Side-chain swaps in a minibinder against ribosomal protein uS3

The starting design is a 74-residue minibinder with two helices, and it has no reliably predicted position on its target, small ribosomal subunit protein uS3 from Candidatus Aerophobetes. All structures and outcomes here come from computation, with nothing measured.

Target sequence: MGQKVNPRGFRLGITEEWRSRWYEEKNYSHHLHEDFRIRQFLEEKFRRAGVSKIVIERAVNKIRINVFAGRPGIAIGKKGDTIGRVKKDLDKLTGDANVFLNVQEITQPDLDAKLVADKIAFQLQRKTGTKRIVREAITRVMSAGAEGVRITCKGRIAGAEIARKEWMKEGRIPLHTLRAKIDYGCATSHTSYGCIGIKVWIFTGEVLPTLPEEKFDNETSAEKSKLQKSSEG

Starting design: DPDAELSVLEAIAELEEALDLLEDAFERFVEAGGGDPELAQDLRNAAHYYTYAGKDLAVRVKVYLEEKAEEANQ

In silico complex, binder last:
Amino acid sequence: MGQKVNPRGFRLGITEEWRSRWYEEKNYSHHLHEDFRIRQFLEEKFRRAGVSKIVIERAVNKIRINVFAGRPGIAIGKKGDTIGRVKKDLDKLTGDANVFLNVQEITQPDLDAKLVADKIAFQLQRKTGTKRIVREAITRVMSAGAEGVRITCKGRIAGAEIARKEWMKEGRIPLHTLRAKIDYGCATSHTSYGCIGIKVWIFTGEVLPTLPEEKFDNETSAEKSKLQKSSEG
Amino acid sequence: DPDAELSVLEAIAELEEALDLLEDAFERFVEAGGGDPELAQDLRNAAHYYTYAGKDLAVRVKVYLEEKAEEANQ
């Protein structure tokens, strides 16, 4: 709980700031519960579209919701019928007619590890060709520009009687480099013979130091031998 | 392997669905006069979905052909 009291203003108007902070905390907690319900509802309704994340922004009497989807066209539907129905249901859930719902595209869904994992889970539910499904996923991820990808499946692979763990990778996944950009996602496929767990790691590149003023300072620091010379001159 | 051909056929079907959504978004955008920013975003979304569906088909065909080449070498 963020229960700290701001000592500056509060000594002069403790009751007012206390009530103001109490209202903020109460309203904040209420909004968090509402946000949870909104996220749960939207993830269910937009399951086919592939939801990567949901961003909720609140103003006084306005709620702006951006759903980031891999297949936004599915979320919208023909003539906007699907998103229209979802918005009506969302208005009922919140009781607020000032809800604005947008579906945003994910520019590179094949580089989003969660979406890749979800697609594999969906395919495994309906098919038994696990190696092909994983090879297709790896090829898509690498074609989208990843430097490496690893996919792990654990469970009764292809309906096998004994659970096992299979994995494939392509390219490089530098697990030793803390500056590596690795996107991780997991999903569960619920098949008729049990569950299959899917884990995906996508390496898109290292976080290279931009050339900020700090890097120029480092280059100047590499010229730090001038400090040794300035101790003389 | 029947799953291999089914994988390709599924990608073809998804591309056809994506094309249908693209055509609908385009018609709506044009009917509104071509200046509605929400319809323009819908059109952009549909175009990107069509592009991804086409790339997915290309991937599945590539994997299918690689598997056929591996079988021929055995």
């Amino acid at each position: 709980m963020g229960q700290k009291v701001n000592p500056r203003g509060f000594r002069l108007g403790i009751t007012e700031e206390w009530r103001s902070r109490w209202y903020e905390e109460k309203n904040y907690s209420h909004h968090l519960h509402e946000d949870f319900r909104i996220r749960q509802f939207l993830e269910e309704k937009f399951r086919r579209a592939g939801v990567s994340k949901i961003v909720i922004e609140r103003a006084v009497n306005k709620i702006r919701i951006n759903v980031f989807a891999g297949r936004p066209g599915i979320a919208i539907g023909k003539k906007g019928d699907t998103i229209g129905r979802v918005k009506k249901d969302l208005d009922k859930l919140t009781g607020d007619a000032n809800v604005f719902l947008n579906v945003q595209e994910i520019t590179q869904p094949d580089l989003d590890a969660k979406l890749v994992a979800d697609k594999i889970a969906f395919q495994l539910q309906r098919k038994t060709g696990t190696k092909r499904i994983v090879r297709e996923a790896i090829t898509r991820v690498m074609s989208a520009g990843a430097e490496g990808v690893r996919i792990t499946c654990k469970g009764r692979i292809a309906g096998a009687e004994i659970a096992r763990k299979e994995w494939m990778k392509e390219g490089r996944i530098p697990l030793h480099t803390l500056r590596a950009k690795i996107d991780y996602g997991c999903a569960t496929s619920h098949t008729s013979y049990g569950c299959i767990g899917i884990k995906v790691w996508i390496f898109t590149g290292e976080v290279l130091p931009t050339l900020p003023e700090e890097k120029f300072d480092n280059e100047t620091s590499a010229e730090k031998s001038k400090l040794q010379k300035s101790s003389e001159g | 392997d029947p799953d291999a051909e089914l994988s390709v056929l599924e990608a073809i079907a998804e591309l056809e669905e994506a094309l249908d959504l693209l055509e609908d978004a385009f018609e709506r955008f044009v009917e509104a006069g071509g200046g509605d920013p929400e319809l323009a975003q819908d059109l952009r979304n549909a175009a990107h979905y069509y592009t991804y569906a086409g790339k997915d088909l290309a991937v599945r065909v590539k994997v299918y052909l690689e598997e056929k080449a591996e079988e021929a070498n055995q």

Each mutant carries one swap in the binder and is compared with the reference, the best design so far.

Glu10, in helix 1, has no dependable contacts. Does Glu10Trp make the binder–target association less stable?

Result: Yes, the predicted association is less stable. Neither design is placed reliably, so contacts cannot explain why.

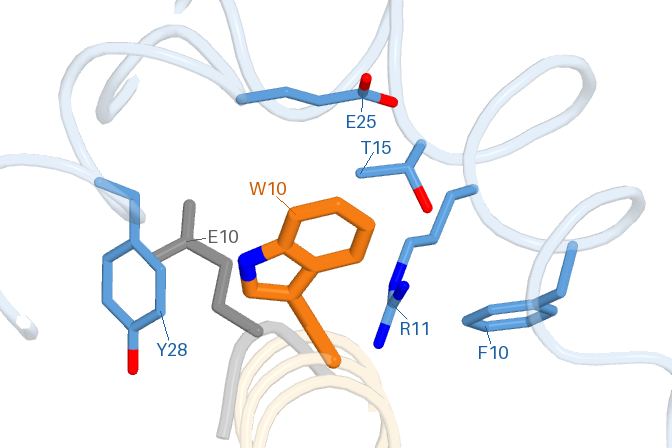
Glu10Trp near target Phe10, Arg11 and Tyr28, with the old binder overlaid on the new pose (old side chain gray, new orange, target residues blue). Throughout, dashed lines are the polar contacts of just the one model drawn; only those that persist from model to model count as bonds in the text.

Ala4, early in helix 1, has no assignable partner. After Ala4Gln, does binding go down?

Result: Yes, predicted binding goes down. The binder's position stays uncertain, as does the cause.

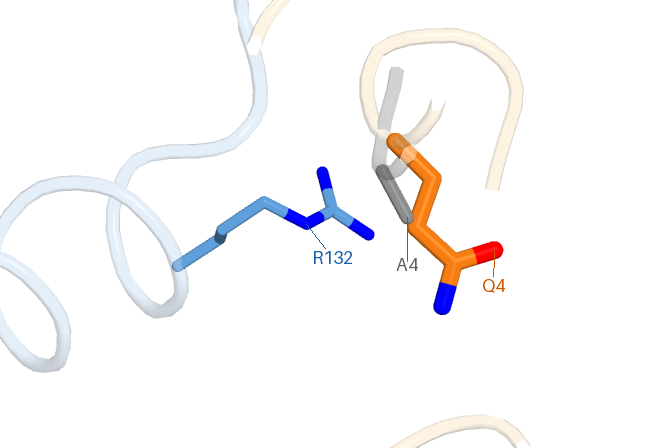
Ala4Gln with target Arg132.

Arg60 lies in helix 2, its contacts undefined. Is Arg60Lys an improvement over the reference?

Result: No, it is a predicted step backward, with no trustworthy pose to interpret.

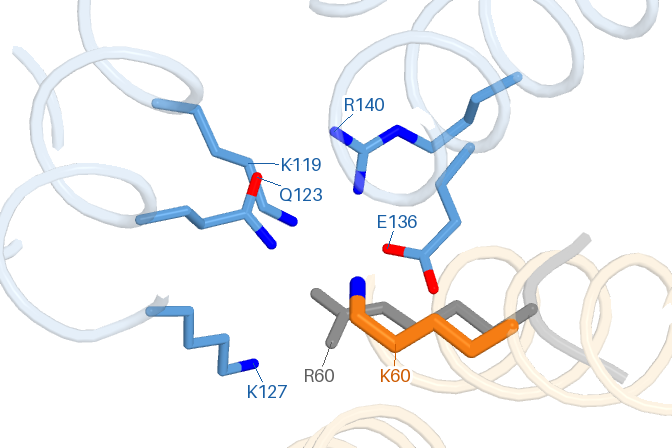
Arg60Lys with target Lys119, Glu136 and Arg140.

His48, in helix 2, also lacks a clear partner. What happens to affinity when His48Tyr is introduced?

Result: Predicted affinity rises, and this mutant becomes the reference. The binder now takes a defined pose, with Tyr48 against target Glu105. The larger ring may help seat this version of the helix.

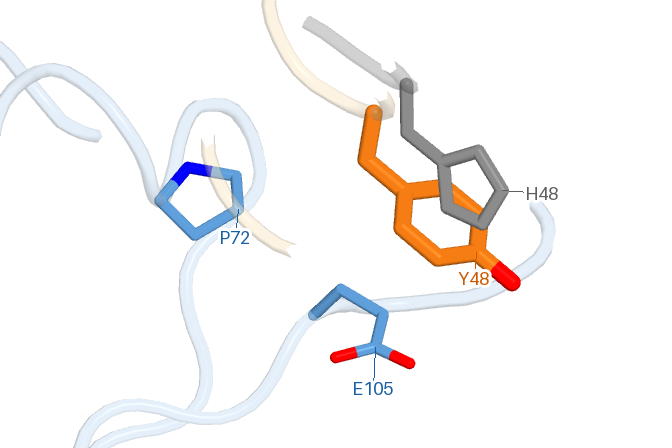
His48Tyr with target Pro72 and Glu105.

Tyr49, in helix 2, rests on target Arg71, Gly73 and Ile74. Does Tyr49Asp destabilize the association?

Result: No, the modelled association becomes more stable, and the swap is kept. Asp49 still touches Arg71 and Gly73 and forms a salt bridge with Arg71, suggesting that a small acid suits this site. Elsewhere, binder Asp3 gains a hydrogen bond to the target's Gly129 backbone, and binder Tyr52 gains one to target Asp110. Binder Gln41 and Asp56 lose contacts with target Glu105 and Arg140, respectively.

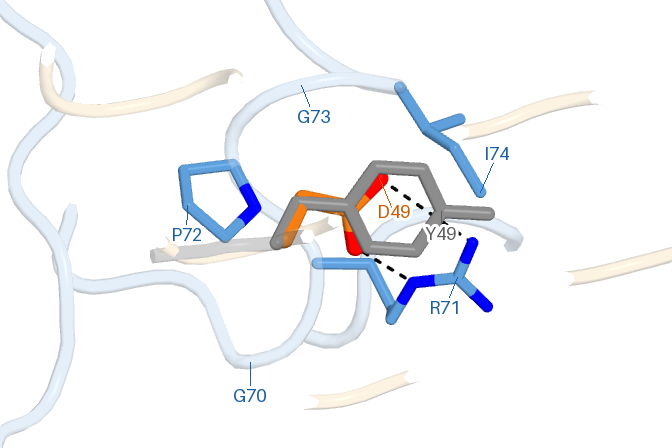
Tyr49Asp with target Arg71, Gly73 and Ile74.

Binder Arg60 now lies against target Glu136, near the like charges of Lys119 and Arg140. Does binding drop after Arg60His?

Result: Yes, computed binding drops. His60 hydrogen-bonds to Glu136, and binder Glu14 gains a salt bridge with target Arg48, so the new contacts do not explain the decline.

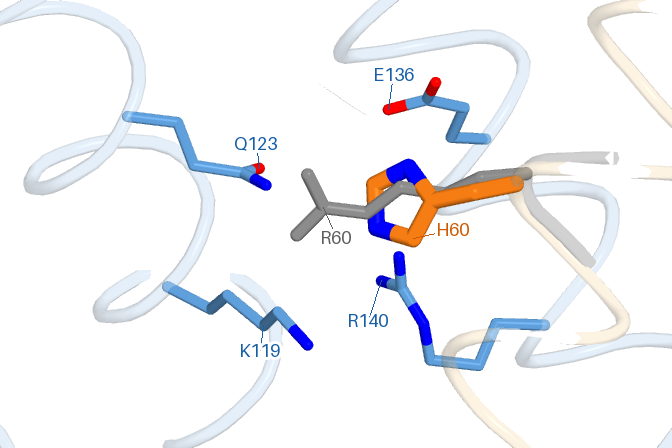
Arg60His with target Lys119, Glu136 and Arg140.

Ala18, in helix 1, makes no lasting contact with the target. Does Ala18Tyr improve on the reference?

Result: No, it is predicted to bind less well. Tyr18 reaches target Arg71 and Ile74, hydrogen-bonding to the arginine. Binder Asp49 trades its salt bridge for backbone hydrogen bonds to target Gly73 and Ile74, while binder Asp3 loses its bond to Gly129. The added bulk may shift the binder at a net cost.

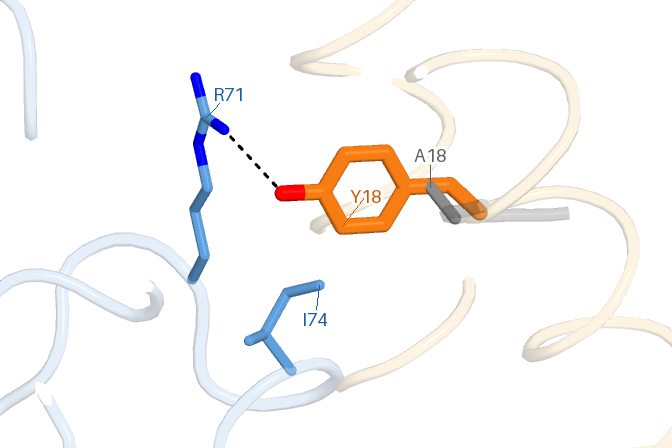
Ala18Tyr with target Arg71 and Ile74.

Binder Tyr48 touches target Pro72, Glu105 and Pro109 and hydrogen-bonds to the backbone of Ile106 and Thr107. What does Tyr48His do to affinity?

Result: Expected affinity holds about steady, and the reference keeps tyrosine. His48 retains Pro72, Glu105, Pro109 and the Ile106 bond, which may be enough. Binder Asp49 again exchanges its salt bridge for backbone bonds, and binder Asp56 regains target Arg140.

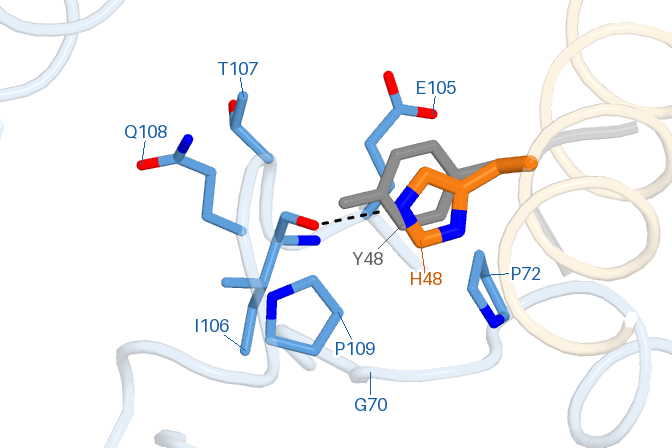
Tyr48His with target Pro72, Glu105, Ile106 and Pro109.

Tyr52, in helix 2, nestles against target Arg71, Pro109 and Asp110, with hydrogen bonds to Asp110 and Lys119. Does Tyr52Trp make the association less stable?

Result: Yes, it is predicted to be far less stable, and the binder loses its defined pose. Tryptophan is bulkier and lacks the hydroxyl, so it probably fits neither the space nor the polar partners.

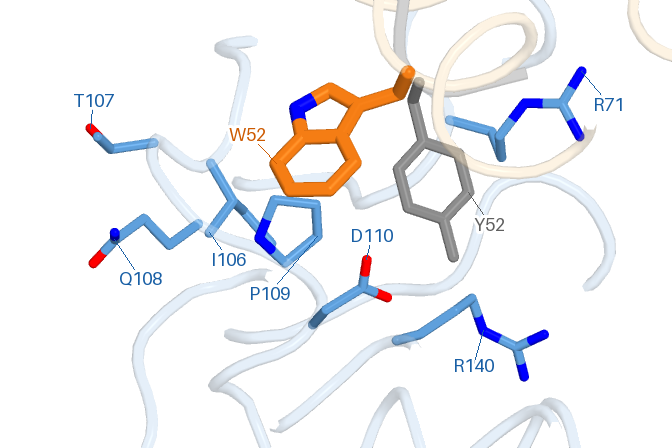
Tyr52Trp overlaid on the earlier design's pose, with target Arg71, Pro109 and Asp110.

Binder Glu10 forms a salt bridge with target Arg126. After Glu10Pro, does binding go down?

Result: Yes, predicted binding falls sharply, and no reliable placement remains. Proline removes the charge and cannot donate a backbone hydrogen bond, so it likely disturbs helix 1 as well.

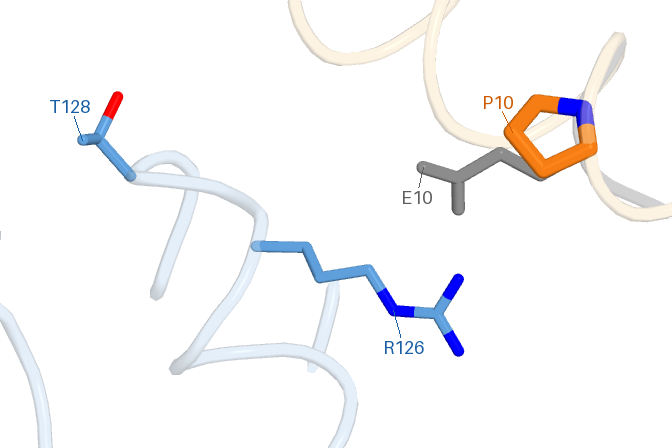
Glu10Pro with target Arg126 and Thr128.

Asn45, in helix 2, touches target Pro72 and Ile76 and hydrogen-bonds to the Val103 backbone. Is Asn45Phe an improvement?

Result: Yes, it is a predicted improvement and is carried forward. Phe45 lies against target Pro72 and Glu105, and its ring plausibly covers this partly nonpolar patch better. Binder Asp49 gives up its salt bridge to bond with the backbone of Gly73 and Ile74. These begin a target helix, where free amide groups generally welcome a carboxylate.

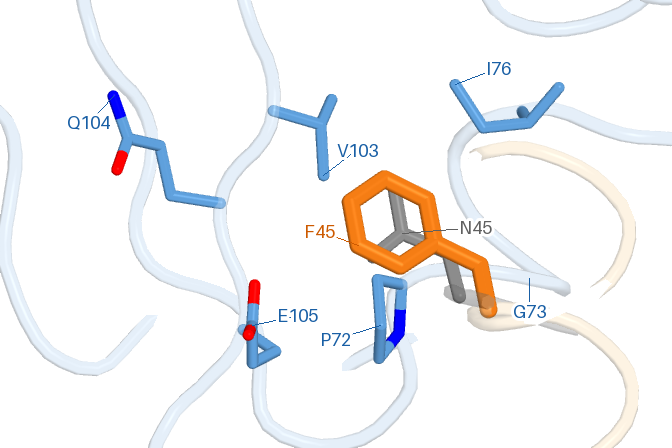
Asn45Phe with target Pro72, Ile76, Val103 and Glu105.

Asp3, early in helix 1, touches target Lys127 and hydrogen-bonds to the backbone of Thr128 and Gly129. What happens to affinity with Asp3Gln?

Result: Computed affinity stays about level, and the swap is not kept. Gln3 only grazes those residues and target Arg132, suggesting that the aspartate's bonds are dispensable here.

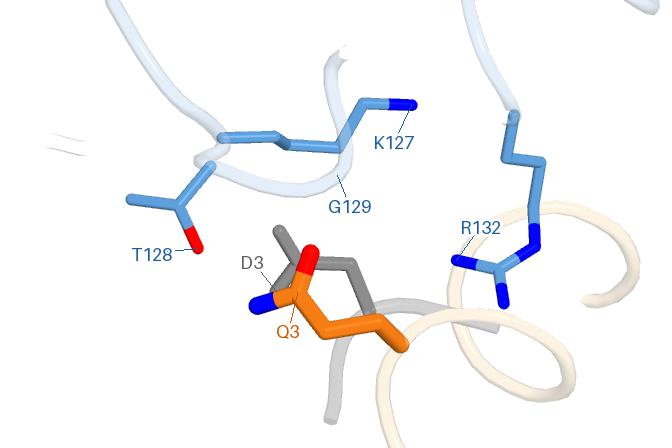
Asp3Gln with target Lys127, Thr128, Gly129 and Arg132.

Asp24, in helix 1, meets target Lys78 and hydrogen-bonds to the Lys79 backbone. Does Asp24His weaken the association?

Result: Yes, the modelled association weakens. His24 touches both lysines but lacks the bond, and binder Leu21 loses contact with target Ile74 and Gly77. An acid probably holds this positively charged loop better.

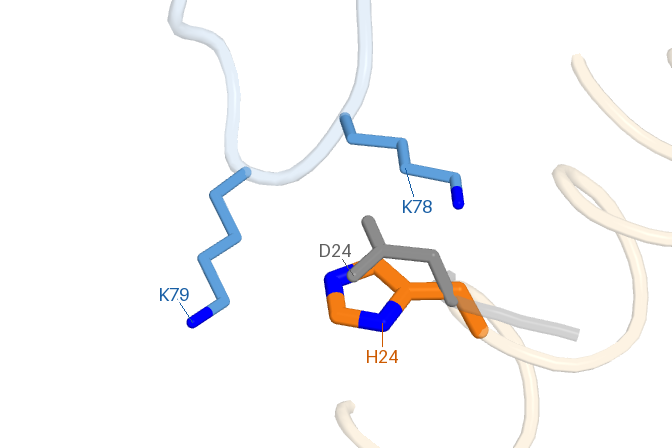
Asp24His with target Lys78 and Lys79.

Binder Arg60 rests on target Glu136, close to the positive Lys119, Lys127 and Arg140. Does binding go down after Arg60Lys in this reference?

Result: Yes, predicted binding goes down. Lys60 keeps Glu136 and, of those positive neighbors, stays close only to Lys119. Binder Glu14 gains a salt bridge with target Arg48, while binder Tyr52 leaves target Asp110 for Arg140. That shift of Tyr52 may outweigh any relief from repulsion.

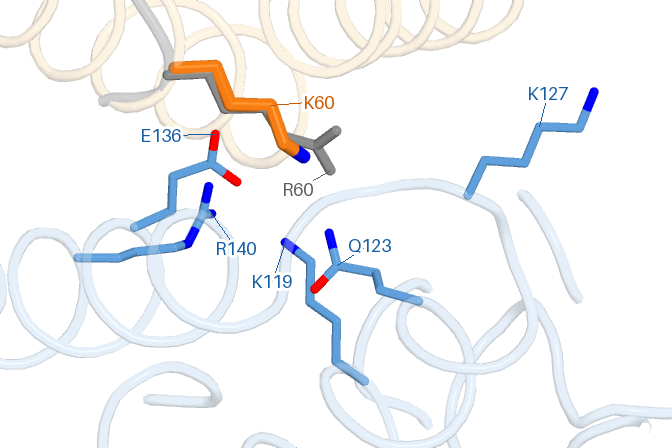
Arg60Lys with target Lys119, Lys127, Glu136 and Arg140.

With Phe45 one turn away, binder Tyr48 touches target Pro72, Glu105 and Pro109 and bonds to the Ile106 backbone. Is Tyr48His an improvement in this setting?

Result: Yes, predicted binding improves, and this mutant becomes the reference. His48 hydrogen-bonds to the target's Gly70 backbone and sits against Pro72, Thr107 and Pro109. The same swap is neutral alongside Asn45, so Phe45 probably changes how the smaller ring can settle.

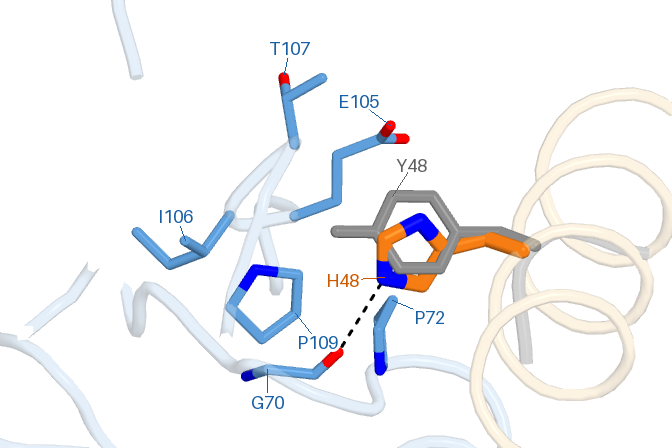
Tyr48His with target Gly70, Pro72, Thr107 and Pro109.

Arg44, in helix 2, forms a salt bridge with target Glu105. How does affinity respond to Arg44Lys?

Result: Predicted affinity is about the same, and the reference stands. Lys44 hardly reaches Glu105, while binder Leu6 gains contact with target Lys127. The bridge may contribute little, or its loss may be offset.

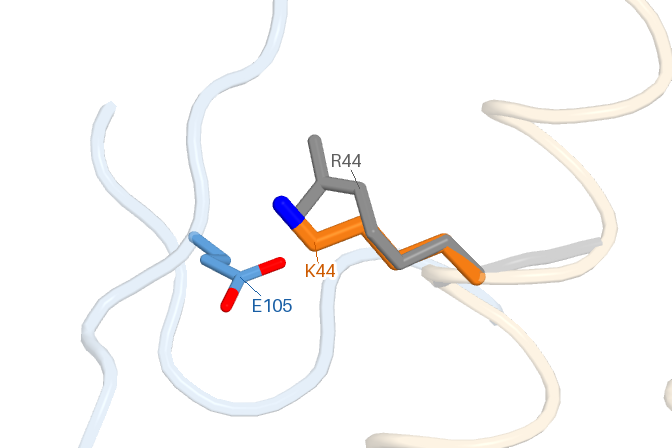
Arg44Lys with target Glu105.

The best design overall carries Asn45Phe and Tyr49Asp, with position 48 back to its original histidine. It is predicted to bind far better than the start, through a confidently modelled interface.

Final design: DPDAELSVLEAIAELEEALDLLEDAFERFVEAGGGDPELAQDLRFAAHDYTYAGKDLAVRVKVYLEEKAEEANQ

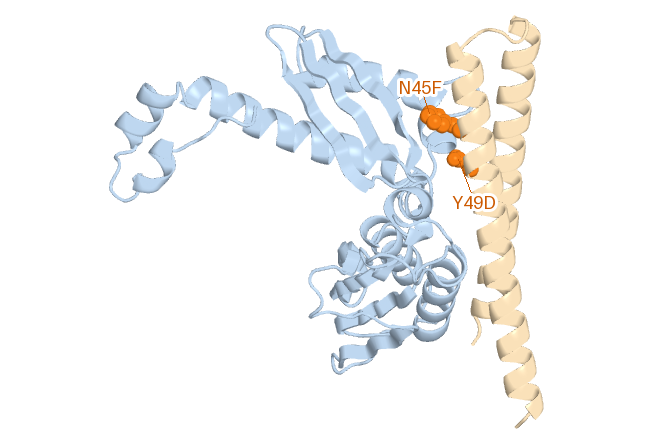
The final complex, with the target pale blue, the binder pale orange and the side chains changed by Asn45Phe and Tyr49Asp as orange spheres.

The predictions favor a binder whose second helix fits closely against target residues 70–76 and 103–110. They prefer phenylalanine at binder position 45, over target Pro72, Ile76 and Val103, and a small acid at 49, facing the Gly73 and Ile74 backbone. Tyrosine at 52 supplies both a ring and hydrogen bonds to target Asp110 and Lys119. The choice at 48 depends on its neighbors, with histidine preferred once Phe45 and Asp49 are present, so earlier swaps are worth retesting.

Around this core, the modelled interface pairs binder acids with a largely basic target surface: Glu10 with Arg126 and Lys127, Asp24 with the Lys78–Lys79 loop, and Asp56 with Lys119 and Arg140. Arginine at binder position 60 fares better than lysine or histidine despite nearby positive charges, while positions 3 and 44 tolerate the swaps tried. The predictions argue most strongly against tryptophan at 52 and proline at 10, and also against tryptophan at 10, glutamine at 4, tyrosine at 18 and histidine at 24. They judge the whole interface, so a new contact at the swapped position is not enough to make a design better.